Q: What surface of the target does this nanobody cover?

A: It covers a patch of beta strands and adjoining loops on a transporter from Campylobacterota, of which the sequence may be a single domain. Every structure and binding outcome here is computed, and none is measured.

Q: Here are the sequences, each numbered sequentially rather than by an antibody scheme.

Target: MKISARNQIKATVASMTTGMVNERLALLTSKGAKLSSVITSESAKEMSLKEGDTVTALFKATHVMLSTAHIDGISARNQLEGTIENVVKGMVSTEITLVTEGGEQIVSIITNEAAEELGLESGQKAVAIIKSSDIMVAK

Starting binder: QVQLVETGGGLVQPGGSLRLSCTASGFTFSKYGMTWYRQAPGKQRELVAVIAADGDYTNYTDSVRGRFTISRDNTKNMVYLQMNSLKPEDTAVYYCNVAGTDSWGQGTQVTVSS

How do they meet?

A: In the binder's CDR1, Y32 rests against target S30 and K31 and hydrogen-bonds to the latter. Binder G33 and A53 form backbone-to-backbone hydrogen bonds with target S30 and G32, respectively. Binder L47, V50, Y57 and N59 gather around target A14, while framework Y37 bonds to the backbone of target G52. In CDR3, A99 touches target L28, and the G100 backbone bonds to target T12.

Q: Call the best design so far the template, with all replacements made in the binder. Would Y57V+G100L outcompete it?

A: No, it would plausibly lose by a wide margin. Valine shortens the side chain lying against target A14 and K34, and leucine adds bulk where glycine bonds to target T12. The mutant has no reliable pose, so either could be responsible.

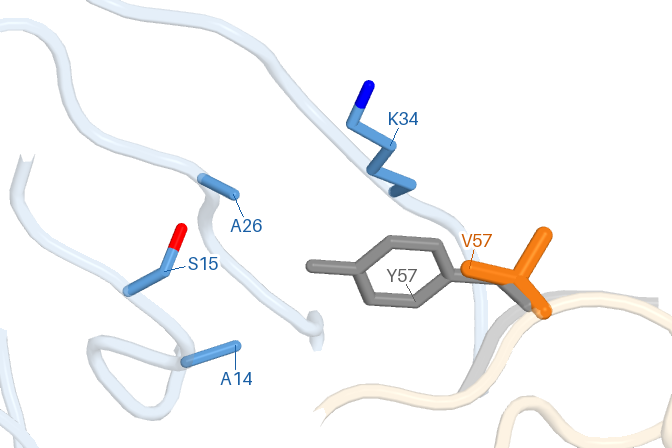
Y57V overlaid on the template's pose near target A14, S15, A26 and K34, with the old side chain gray, the new one orange and target residues blue. Only one of the repeated predictions is pictured each time, with dashes for its possible hydrogen bonds; some don't hold up in repeat predictions, and the text doesn't count them.

Q: Is G33A+Y57I an upgrade?

A: No, it is a large predicted downgrade, with no dependable placement. An added methyl might crowd the backbone bond to target S30, and isoleucine cannot offer tyrosine's flat ring to target A14 and K34.

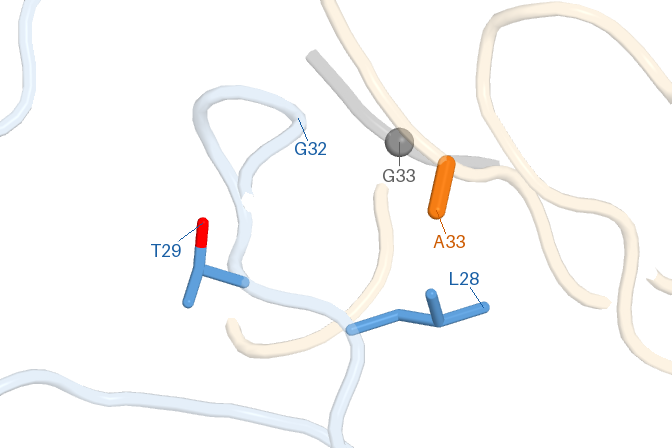
G33A beside target L28, T29 and G32.

Q: True or false: K31R+Y57Q would outperform the template.

A: False, it is expected to underperform badly. Binder K31 only grazes the target loops, and arginine keeps its charge. That makes losing the Y57 ring the likelier cause, although the new contacts are uncertain.

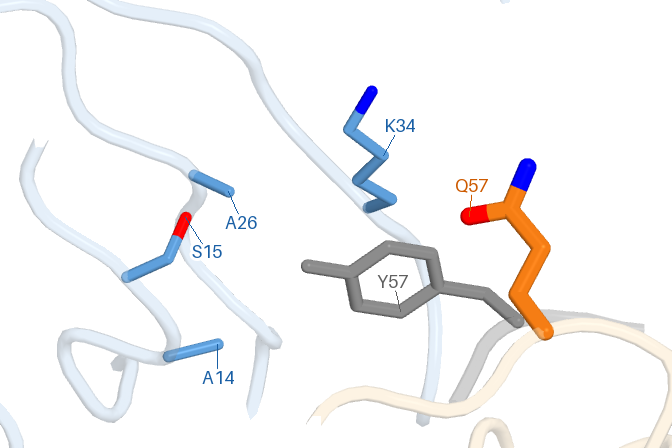
Y57Q overlaid on the template's pose near target A14, S15, A26 and K34.

Q: Does A53D+T101S make the binder weaker?

A: No, predicted binding is about unchanged. Binder D53 still touches target G32 but loses the backbone bond. Binder S101, like the threonine, makes little contact, while neighboring D102 gains a hydrogen bond to target T54. Loss and gain may cancel, and the template stays.

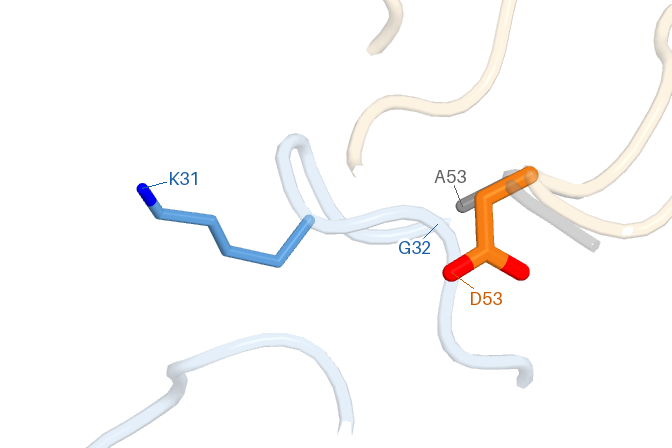
A53D beside target K31 and G32.

Q: Is G33A+I51V enhancing, neutral or detrimental for affinity?

A: Strongly detrimental in the prediction, which finds no convincing pose. Binder I51 only brushes target L28, and valine is a modest change, so suspicion falls on the glycine that pairs with target S30.

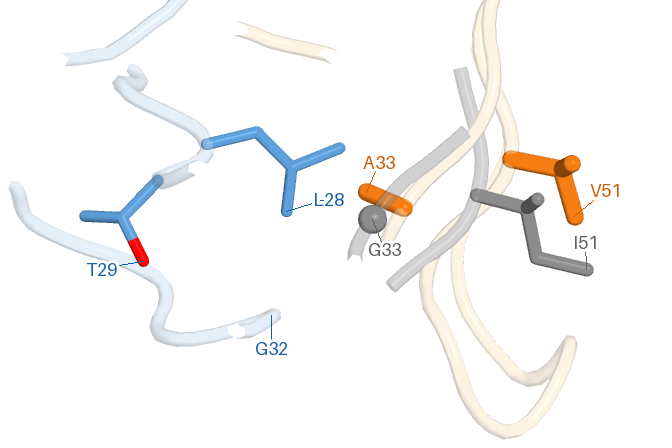
G33A+I51V beside target L28, T29 and G32.

Q: Where does M34L+N59D land relative to the template?

A: Far above it in predicted binding, and it becomes the template. Binder position 59 trades a hydrogen bond to the target A14 backbone for one to target S15, and a carboxylate is a good partner for serine. Binder K31 also gains a bond to the backbone of target E101. Leucine, like the methionine, hardly reaches target L28, but it could contribute by shaping CDR1.

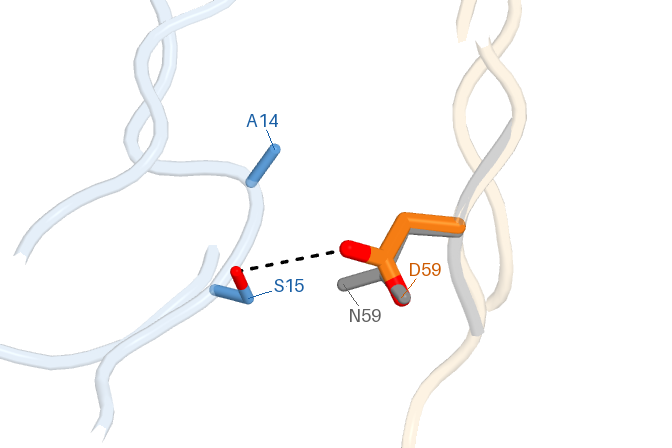
N59D beside target A14 and S15.

Q: Would L34Y+G100W outcompete this template?

A: No, it is predicted to lose heavily, with no settled pose. Binder position 34 usually faces the nanobody core, where tyrosine may not fit. Tryptophan could also obstruct the backbone's approach to target T12.

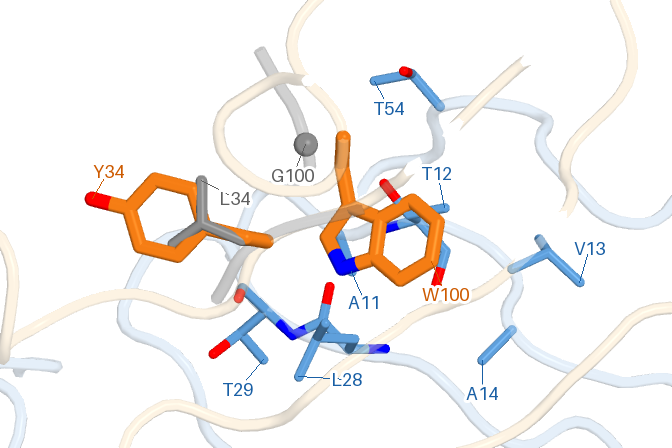
L34Y+G100W overlaid on the template's pose near target T12, A14, L28 and T54.

Q: Is G33I+Y57W an upgrade?

A: No, it is a steep modelled downgrade, and its contacts cannot be assigned. Branched isoleucine may push the binder backbone away from target S30. Tryptophan is still aromatic, but this pairing cannot show whether it could stand in for Y57.

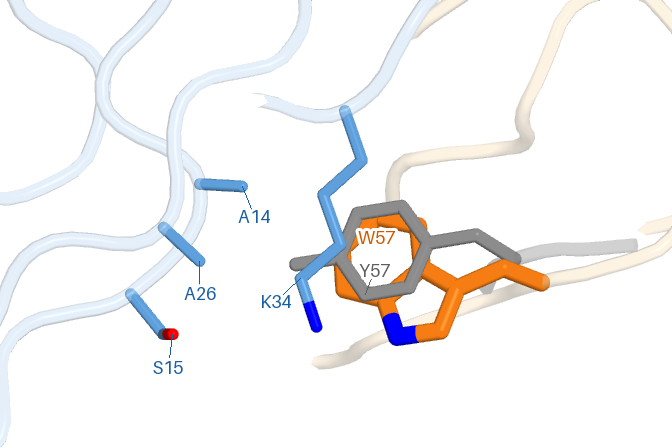
Y57W overlaid on the template's pose near target A14, S15, A26 and K34.

Q: True or false: A52G+D56S would outperform the template.

A: True, it is predicted to, and both replacements carry forward. Binder position 52 still only skims target L28 and G32, and position 56 has no lasting contact before or after. However, binder Y57 now lies against target L28. Removing a methyl and a charge may let CDR2 settle its ring onto that hydrophobic side chain.

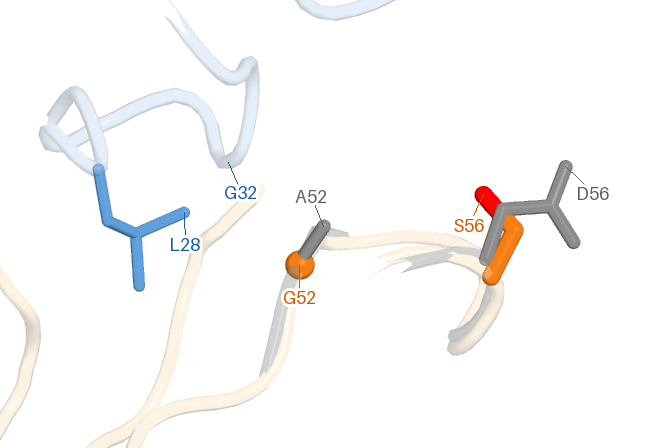
A52G+D56S with target L28 and G32.

Q: Does D59N+G100T weaken the binder?

A: Yes, computed binding is much weaker, and no pose is trustworthy. The mutant gives up the aspartate that bonds to target S15 and puts a branched side chain at the backbone contact with target T12. Either could be costly.

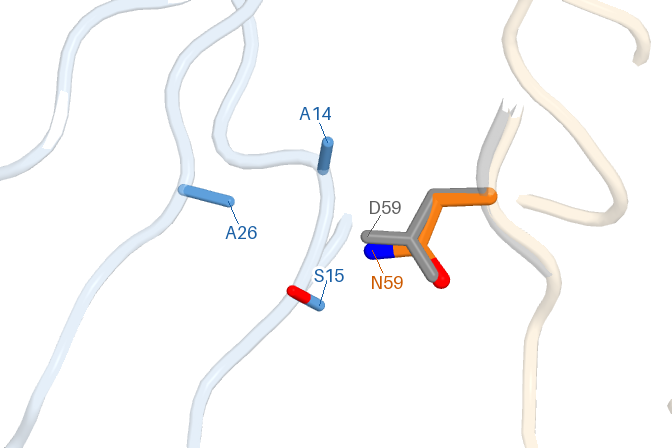
D59N overlaid on the template's pose near target A14, S15 and A26.

Q: How would you classify L34Q+G52H: enhancing, neutral or detrimental?

A: Highly detrimental, as modelled. Both binder positions have only marginal contact in the template and the mutant's placement is unclear, so contacts do not explain it. Polar glutamine may disturb the core, or histidine may crowd CDR2.

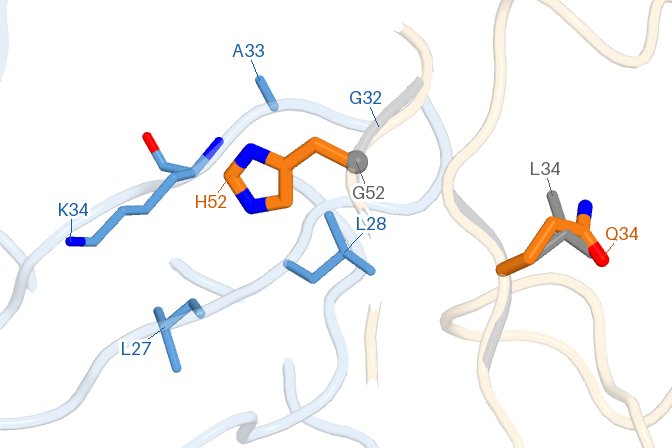
L34Q+G52H overlaid on the template's pose near target L28, G32 and K34.

Q: Where does G33A+D59N land?

A: Far below the template, by prediction. Binder A33 keeps the backbone bond to target S30 and touches target L28, and binder Y32 gains contact with S30. But binder A53 loses its hold on target G32, and binder A99 leaves target L28, suggesting that the methyl displaces neighboring loops. Binder N59 also returns from target S15 to the A14 backbone, so the blame cannot be separated.

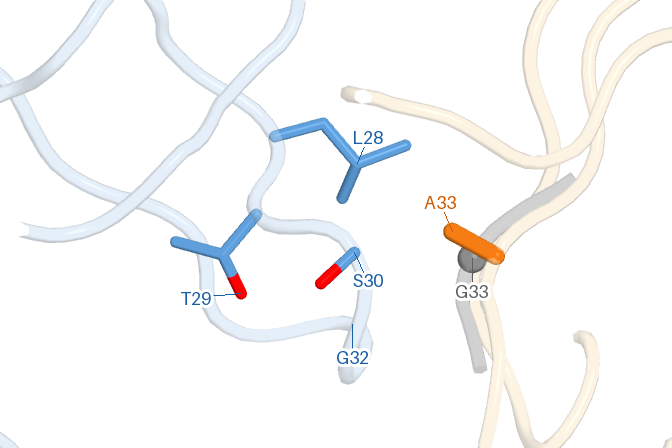
G33A beside target L28, T29, S30 and G32.

Q: Would L34P+A53Q outcompete the template?

A: No, it would plausibly fall far behind. Proline lacks a backbone NH and may distort the strand beside binder G33, while glutamine adds length at target G32. Without a credible pose, both explanations are tentative.

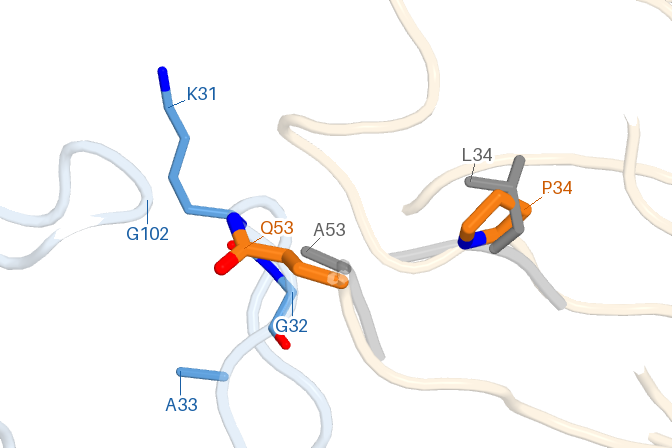
L34P+A53Q overlaid on the template's pose near target K31, G32, A33 and G102.

Q: Is T35L+A53K an upgrade?

A: No, it is a major predicted downgrade. Leucine presses on target T12, which threonine only brushes. Lysine keeps the backbone bond to target G32 and reaches target G102, and binder Y32 picks up target S30. These added contacts do not explain the loss, though leucine's bulk or a partly buried charge might.

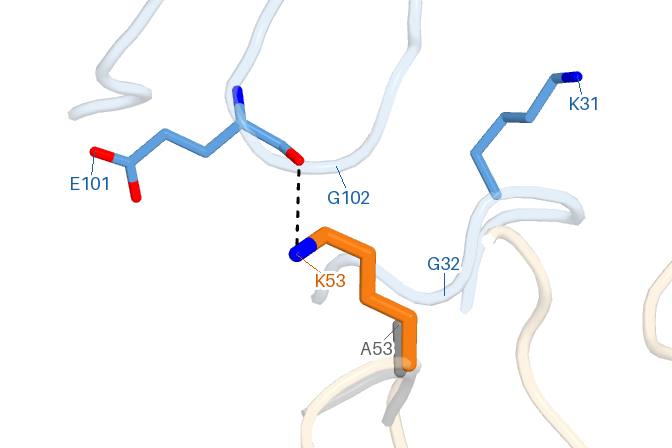
A53K beside target K31, G32, E101 and G102.

Q: True or false: T35I+Y57N would outperform the template.

A: False, it is expected to do far worse. Isoleucine gains contact with target T12, but asparagine, while keeping target K34, loses tyrosine's contact with target L28. Binder A53 also parts from target G32. The ring may help seat all of CDR2, although a larger residue at binder position 35 could hurt too.

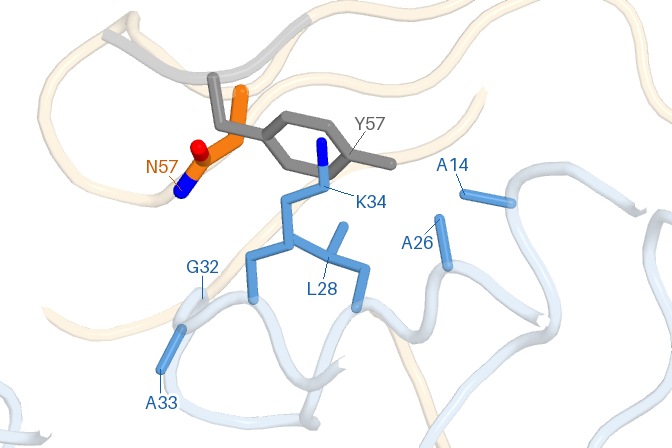
Y57N near target A14, L28, G32 and K34.

Q: Does K31H+Y32L make the binder weaker?

A: No, it is predicted to bind more strongly, and it becomes the template. Histidine retains the contact with target G102. Leucine still lies against target K31, though without tyrosine's hydrogen bond. Meanwhile, binder T35 settles onto target T12 and binder V98 onto target S30. Smaller CDR1 side chains may allow a closer fit, but neither replacement can be credited alone.

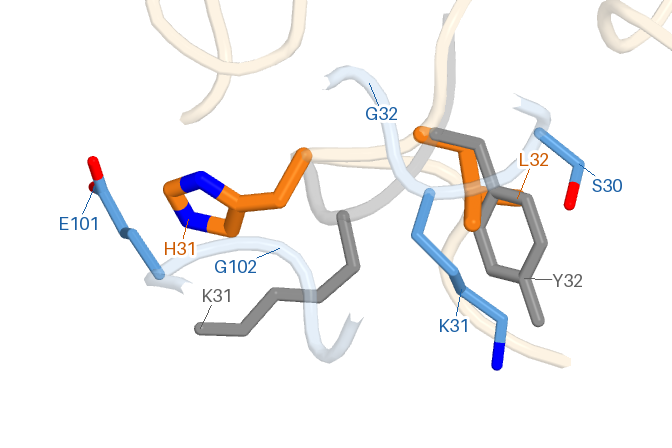
K31H+Y32L near target S30, K31, G32, E101 and G102.

Q: Which design is best overall?

A: The one carrying K31H+Y32L+M34L+A52G+D56S+N59D. Its interface is confidently modelled, and its predicted binding is far better than the start's.

Final binder: QVQLVETGGGLVQPGGSLRLSCTASGFTFSHLGLTWYRQAPGKQRELVAVIGADGSYTDYTDSVRGRFTISRDNTKNMVYLQMNSLKPEDTAVYYCNVAGTDSWGQGTQVTVSS

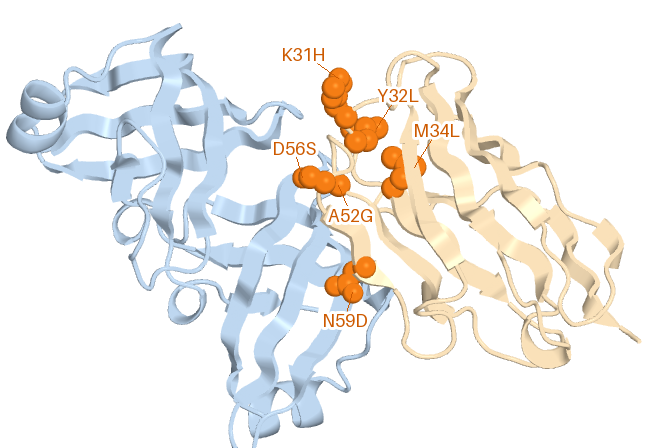
The final complex, with the target pale blue, the binder pale orange and side chains that differ from the start as orange spheres.

Q: What does this target want from a binder?

A: The predictions favor close backbone pairing through small residues: binder G33, A53 and G100 against target S30, G32 and T12. They favor nonpolar cover for target A14 and L28 from binder L47, V50, A99 and the Y57 ring, with binder Y37 bonding to target G52 and binder D59 to target S15. The preferred binder also has H31, L32, L34, G52 and S56, which may help mainly through fit. Its D54 sits near like-charged target E101, a possible repulsion left untested.

The predictions disfavor mutants that add side chains at binder positions 33 or 100, replace Y57, revert D59, enlarge T35, or put tyrosine, glutamine or proline at 34. These replacements all come in pairs, so individual blame is inferred, but overall a close fit appears to matter more here than extra contacts from larger side chains.